# A nanobody against a DUF4286 family protein

A tryptophan on one of the target's helices lies among phenylalanine, tyrosine and methionine side chains, forming a hydrophobic pocket beside the β-strands. The target is a DUF4286 family protein from Bacteroidota, and the binder is a nanobody that reaches this pocket with its CDR3 loop.

Target sequence: MIIERNVFQLRFGTAKESIQIWKEILDEAKKSNMHTPEIRLLTDISGRAYTLVMEIHLKSFTDINPKNTLWVSSPRFQELYRKFVPLCESAVREYYKIEQLI

Starting nanobody: EVQLVESGGGLVQPGGSLRLSCTASGMTGSIDGAGWYRQAPGNQRELAATIIGGRLKLYADSVKGRFTISRDKNTVYLQMNSLKPEDTAVYYCHLRVEIDFFQLEHYWGQGTQVTVSS

Modelled complex:
Amino acid sequence: MIIERNVFQLRFGTAKESIQIWKEILDEAKKSNMHTPEIRLLTDISGRAYTLVMEIHLKSFTDINPKNTLWVSSPRFQELYRKFVPLCESAVREYYKIEQLI
Amino acid sequence: EVQLVESGGGLVQPGGSLRLSCTASGMTGSIDGAGWYRQAPGNQRELAATIIGGRLKLYADSVKGRFTISRDKNTVYLQMNSLKPEDTAVYYCHLRVEIDFFQLEHYWGQGTQVTVSS
């Protein structure tokens, strides 16, 4: 189906704190019993340093329903996200269609 | 203040066609996604068609091949062909507008009735 890639460039020295905040965001989403899609949290091994990626994997048509994405609007998400923003230099959102899986 | 104006609903015979439109105004961000949802009596509102990122079009299996979603700037269209009685529902336009990164707003139209009856 679709991958939404949220690519963050972090300020130097903020990777550990940024990762910890995002791990907390994802743990809270899982505990909330809100329907959440499959999410992957990635960091660079090579390439541009201080890169944090949060991918949302929309595997079925039902994952696109606004009710299924309300976790981003939640007060807890927004509280934690606000702590992350000053650690981040820039952000880009990309959409990819999955053309084939083997 | 964001306003959504829907039009194009009505009564049509099976096999007929209708074209829904939804025009948005008053937004302070950009449209990140748009869609048409429908709700038949006694059912929950369900997604019929959506357009994401201005280009990716997705459809429920029940309407695939018969409905076509499109967007021109702030107007979203749903072309509905080969209509069936089971398509009878109130159709709602939905917009996802991004004010800032992860600052999302959701807007719903008031709904337009589509009735497919012989």

All structures and binding effects here come from computation, and none has been measured. Numbering is sequential along each chain and follows no antibody scheme. Replacements are always in the binder, and each mutant is built from and compared with the template, the best design up to that point.

## The W22 pocket and the surface around Y95

Predicted affinity for the Y59G/F102Q mutant goes down sharply, and the starting design remains the template. Binder Y59, in CDR2, only grazes target F61. Binder F102, in CDR3, fills the pocket formed by target N6, F8, W22, M54, V72, F77 and Y81. The mutant has no reliable pose to inspect. A polar amide in this greasy pocket is the likelier problem, although glycine could also loosen CDR2.

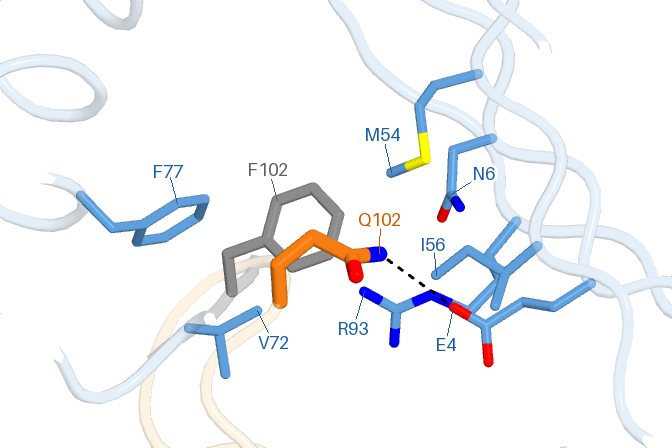
F102Q near target N6, M54, V72 and F77, with the old side chain in gray, the new one in orange and target residues in blue. The close-ups each come from a single predicted structure, whose polar contacts are dashed; only those that persist from model to model count as bonds in the text.

With D32M/I52F, modelled affinity decreases steeply, so the template stays. Binder D32, in CDR1, hydrogen-bonds to target Y95, while I52, in CDR2, rests against target I64 and Y95. Again no dependable pose emerges. Methionine lacks the carboxylate for that bond and phenylalanine may be too bulky, but the two effects cannot be separated.

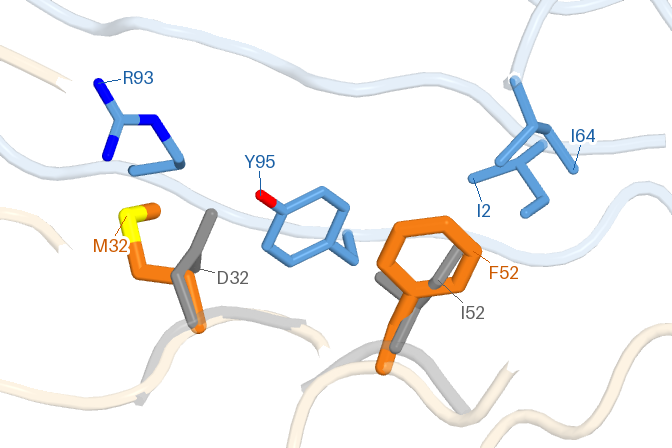
D32M/I52F laid onto the template's pose, near target I64, R93 and Y95.

## The Q78 rim and the I64 backbone

In silico, Q103I should leave affinity about the same, and it is not kept. This CDR3 glutamine hydrogen-bonds to target Q78, whereas isoleucine merely brushes Q78 and Y81. The backbone hydrogen bond of binder F101 also moves from target Y81 to R93. The bond to Q78 seems worth little, perhaps because water can replace it at the pocket's rim.

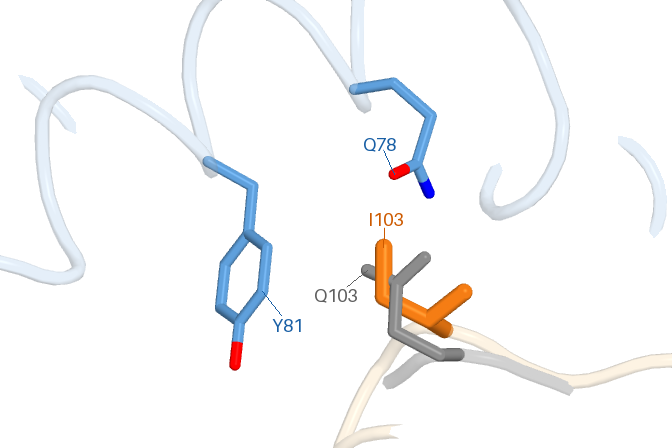
Q103I beside target Q78 and Y81.

The sequence containing G33Q is predicted to bind more tightly and becomes the template. Glycine at this CDR1 position makes no lasting contact, but glutamine reaches across and hydrogen-bonds to the backbone of target I64. That new attachment plausibly explains the gain, since a main-chain partner has little freedom to move away. Meanwhile, binder F101 shifts its backbone bond from target Y81 to R93, and binder Q103 loses its bond to Q78.

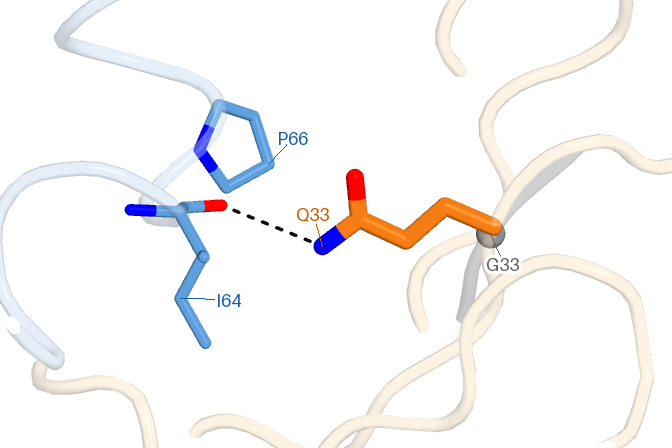
G33Q beside target I64 and P66.

Predicted affinity for the Q103H mutant stays essentially the same, so glutamine is retained. In this template Q103 hardly meets target Q78, and histidine makes no persistent contact at all. There is little to lose, and nothing is gained.

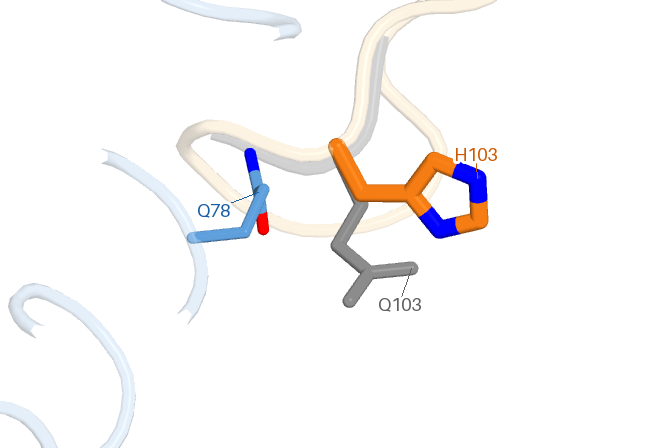
Q103H near target Q78.

## CDR2 and CDR3 against the strands and helices

Following I52L/L58Y, computed affinity decreases, and the pair is dropped. In CDR2, binder I52 touches target I64 and Y95, and L58 touches F61 and I64. Afterwards L52 lies against F61 and Y95, and Y58 against F61 alone, so both have left I64. The hydrogen bonds from binder D32 and Q33 disappear too, as does the contact of binder A60 with F61. The changed shapes probably unseat this side of the interface, though either replacement could be responsible.

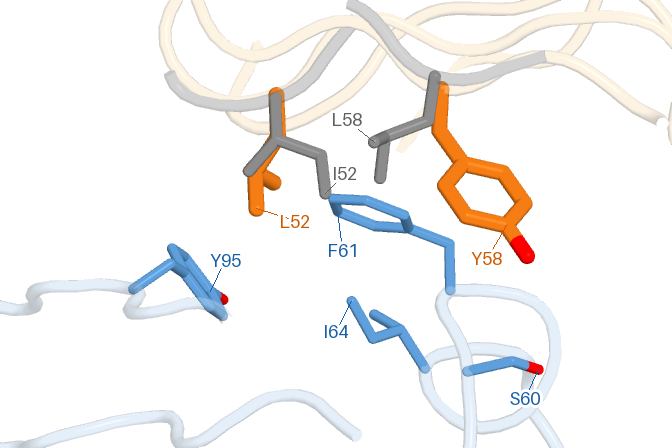
I52L/L58Y near target F61, I64 and Y95, with the old binder laid onto the new pose.

R96S should lower affinity in silico, and arginine stays. Binder R96, in CDR3, hydrogen-bonds to target Y95, while serine holds no steady contact. Binder Q33 also loses its bond to target I64, and the F101 backbone bond returns from target R93 to Y81. Arginine's long reach apparently helps keep neighbouring contacts in place.

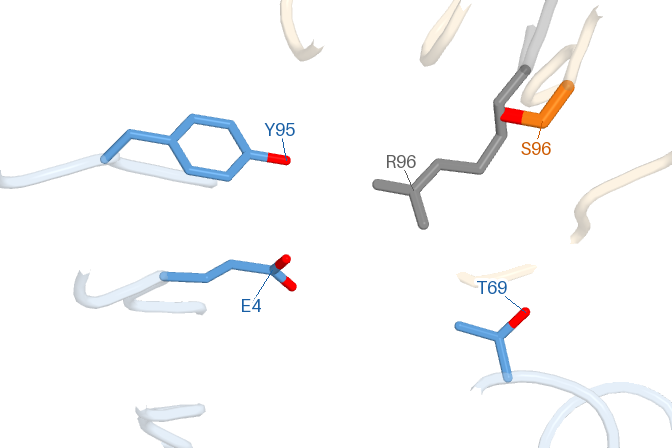
R96S among target E4, T69 and Y95.

The F101V/F102G sequence is predicted to bind far more loosely and is set aside. Binder F101 spreads over the target strands at N6, F8, A91, V92 and R93, but valine reaches only A91. Glycine at 102 empties the W22 pocket and offers just a backbone bond to target Y81. The pose shifts, and binder Q33 releases target I64. A new salt bridge from binder R96 to target E4 evidently cannot make up for so much lost hydrophobic packing.

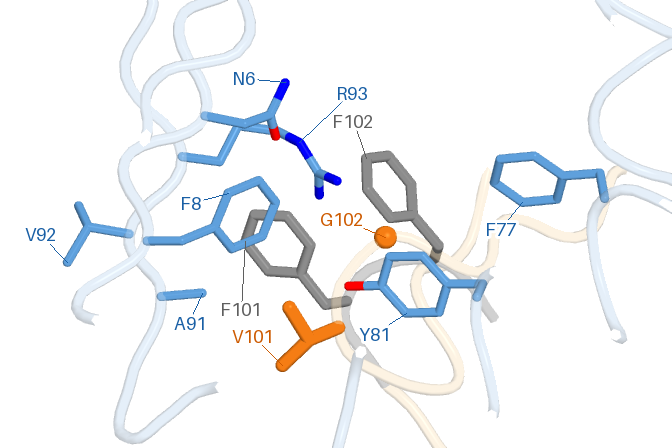
F101V/F102G near target N6, F8, Y81, A91 and R93.

Predicted affinity for Q33E/E98D goes down a long way, leaving the template unchanged. Binder Q33 bonds to the target I64 backbone, and E98, in CDR3, forms a salt bridge with target R93. Both replacements look conservative, yet no trustworthy pose results. Glutamate cannot donate a hydrogen bond as glutamine can, and aspartate may fall short of R93. Either or both could account for the loss.

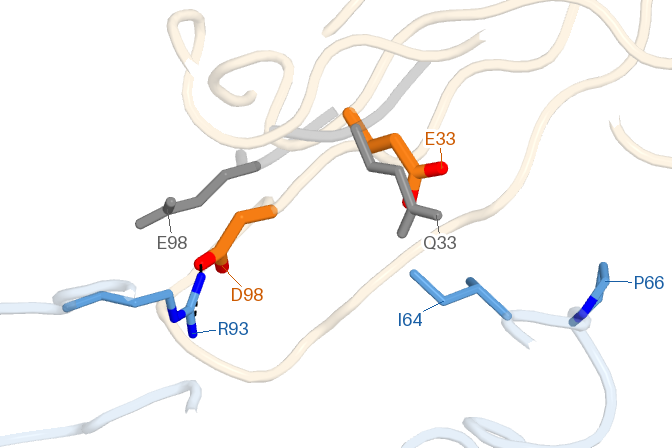
Q33E/E98D with target I64, P66 and R93.

Modelled affinity decreases with F102N, which is not carried forward. Asparagine gives up the phenylalanine's contacts with target F8, W22, M54 and F77, touching Y81 and hydrogen-bonding to R93 instead. Binder D32 and R96 both lose their bonds to target Y95, and D32 pairs with R93. This single replacement suggests that new polar contacts are a poor exchange for filling the pocket with a hydrophobic side chain.

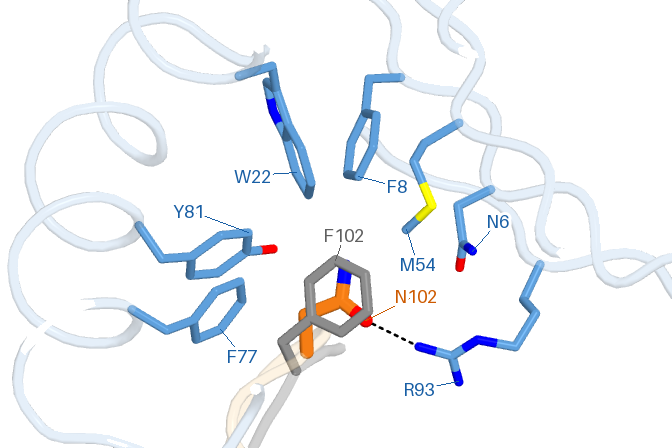
F102N near target F8, W22, M54, Y81 and R93.

## The patch around F61 and I64

In silico, L58F should raise affinity, and this mutant becomes the template. Leucine contacts target F61 and I64, and phenylalanine keeps both while extending to I2. The broader nonpolar ring probably covers this hydrophobic patch more fully. Elsewhere, binder framework residues Y37 and W108 settle against target K67, and binder R96 gains a hydrogen bond to target T69.

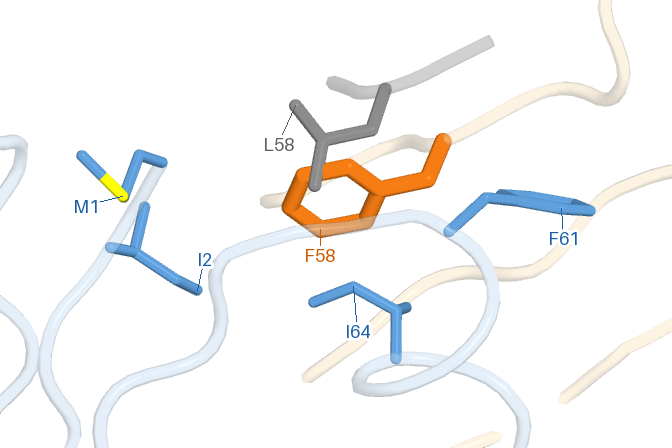
L58F beside target M1, I2, F61 and I64.

The sequence containing L56F/F58Y is expected to bind more loosely, so the template stands. At CDR2 position 56, leucine lies against target Y95, whereas phenylalanine meets F61 and K97. Tyrosine at 58 keeps F61 but loses I2 and I64. Binder Q33 loses its packing on target P66, and Y37 its contacts with N65 and K67. Both mutants carrying Y58 lose I64 there, hinting that the hydroxyl fits badly, although neither tests tyrosine alone.

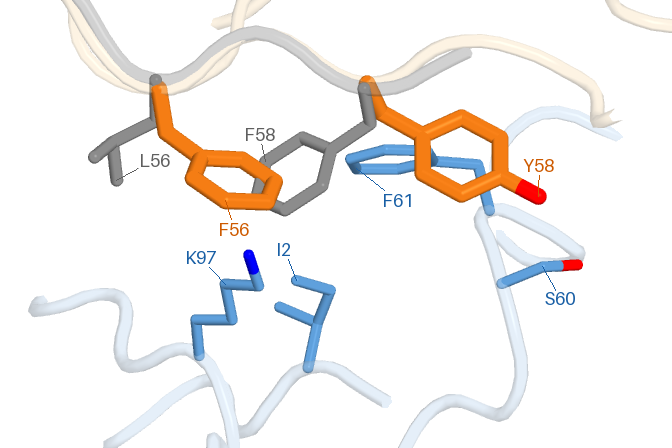
L56F/F58Y near target I2, F61 and K97, with the old binder laid onto the new pose.

Predicted affinity for the I52S mutant goes down sharply, and isoleucine is kept. Binder I52 sits against target I64 and Y95, and with serine there is no credible pose. A small polar side chain presumably leaves a gap between them. Since the mutants containing F52 and L52 also fare worse, shape may matter here as well as hydrophobicity.

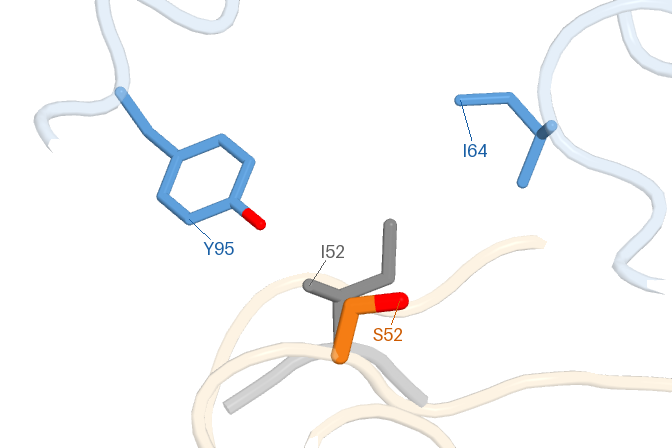
I52S laid onto the template's pose, near target I64 and Y95.

Computed affinity is roughly maintained after Y59E, and the template does not change. Tyrosine and glutamate both only skim target F61, so this side chain appears to lie largely outside the interface.

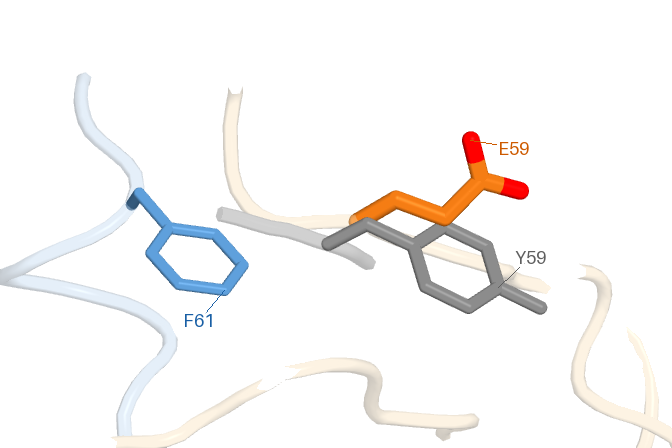
Y59E near target F61.

Y59D should not appreciably alter affinity in silico, and it is not adopted. The shorter acid makes the same marginal contact with target F61 as tyrosine. Tolerance of both acids supports the inference that F102Q caused the loss in Y59G/F102Q, though glycine is never tested alone.

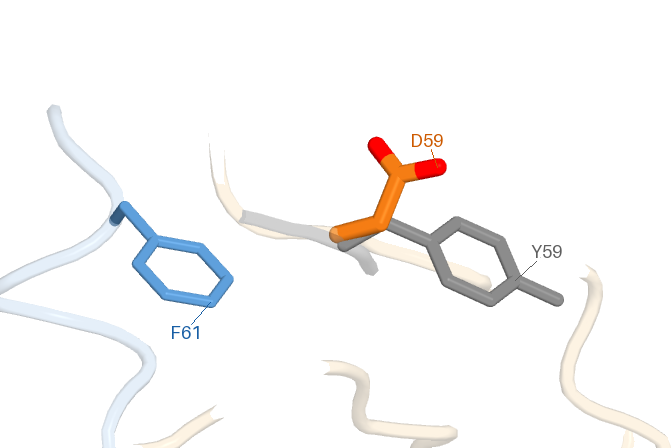
Y59D near target F61.

## The pocket and its helical edge

The L56M/F102M sequence is predicted to bind more tightly and becomes the template. Methionine at 56 keeps leucine's contact with target Y95 and adds I2. Methionine at 102 still occupies the pocket against target W22, M54, F77 and Y81, while giving up N6, F8 and the backbone bond to Q78. Binder Q103 now leans on target Y81, and the F101 backbone bond moves there from R93. The contacts do not show which replacement brings the gain, but the pocket evidently accepts a flexible hydrophobic chain in place of a ring.

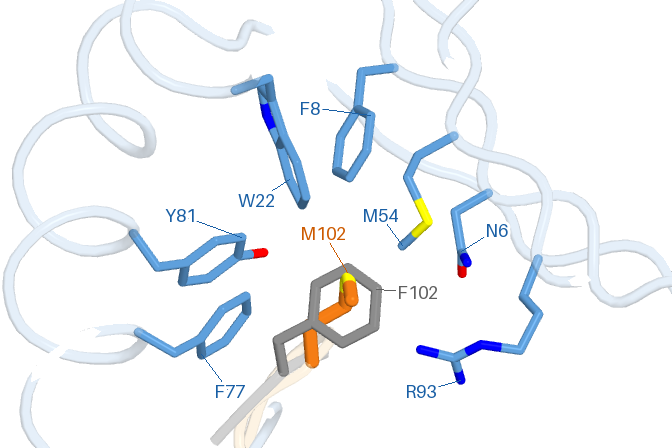
F102M among target F8, W22, M54, F77 and Y81.

Predicted affinity for Q103Y/L104K goes up, and both CDR3 replacements are kept. Where glutamine touches only target Y81, tyrosine lies along S73, F77, Q78 and Y81 and hydrogen-bonds to Q78. Lysine preserves leucine's packing on target V72 and adds a bond between their backbones, although its positive charge comes close to target R93. Binder D100 also engages target Y81, F101 bonds to R93 again, and M102 loses F77. Tyrosine covers a surface that isoleucine and histidine did not in earlier templates, which may explain the gain, but lysine's share is unknown.

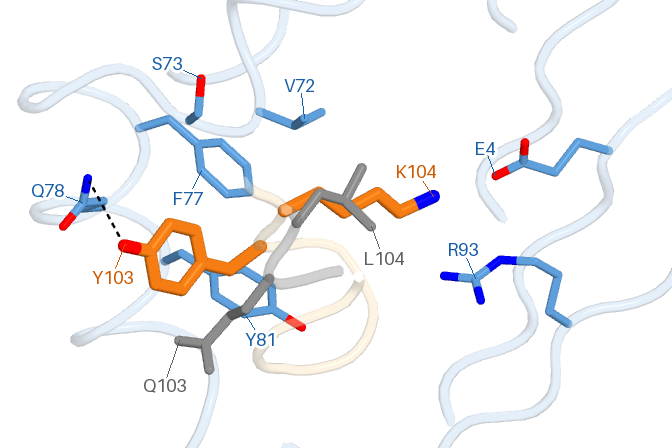
Q103Y/L104K near target V72, S73, F77, Q78, Y81 and R93.

## The whole interface

The best design carries G33Q/L56M/L58F/F102M/Q103Y/L104K. It is predicted to bind far more tightly than the starting nanobody, and its interface is modelled with confidence.

Final nanobody: EVQLVESGGGLVQPGGSLRLSCTASGMTGSIDQAGWYRQAPGNQRELAATIIGGRMKFYADSVKGRFTISRDKNTVYLQMNSLKPEDTAVYYCHLRVEIDFMYKEHYWGQGTQVTVSS

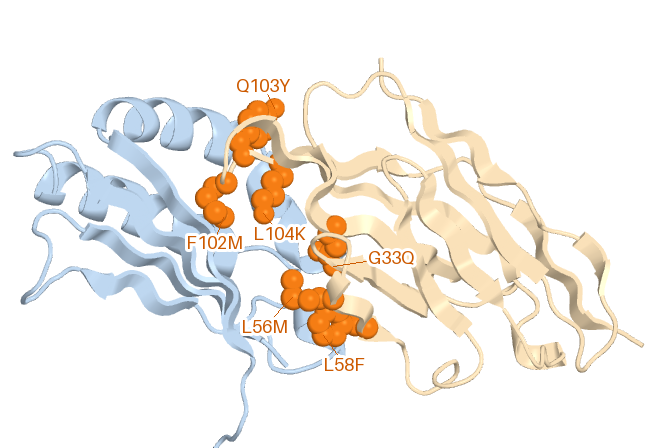
The final complex, with the target in pale blue, the binder in pale orange and side chains that differ from the start as orange spheres.

The predictions favor a binder that covers two hydrophobic regions. At the target's W22 pocket, binder position 102 needs a sizeable nonpolar side chain, phenylalanine or methionine, with F101 lying over the adjacent strands. Across target I2, F61, I64 and Y95, the preferred residues are isoleucine at 52 and phenylalanine at 58, with leucine or methionine at 56.

Around these regions, the models favor binder Q33 bonding to the target I64 backbone, a long arginine at 96 and retention of E98 opposite target R93. Tyrosine at 103 suits the helical rim, at least together with K104. Position 59 tolerates acids without any predicted benefit.

The predictions argue against small or polar residues at 52 and 102, and against serine at 96. On the weaker evidence of paired replacements, they also disfavor shrinking F101, putting leucine or phenylalanine at 52 or tyrosine at 58, and combining glutamate at 33 with aspartate at 98.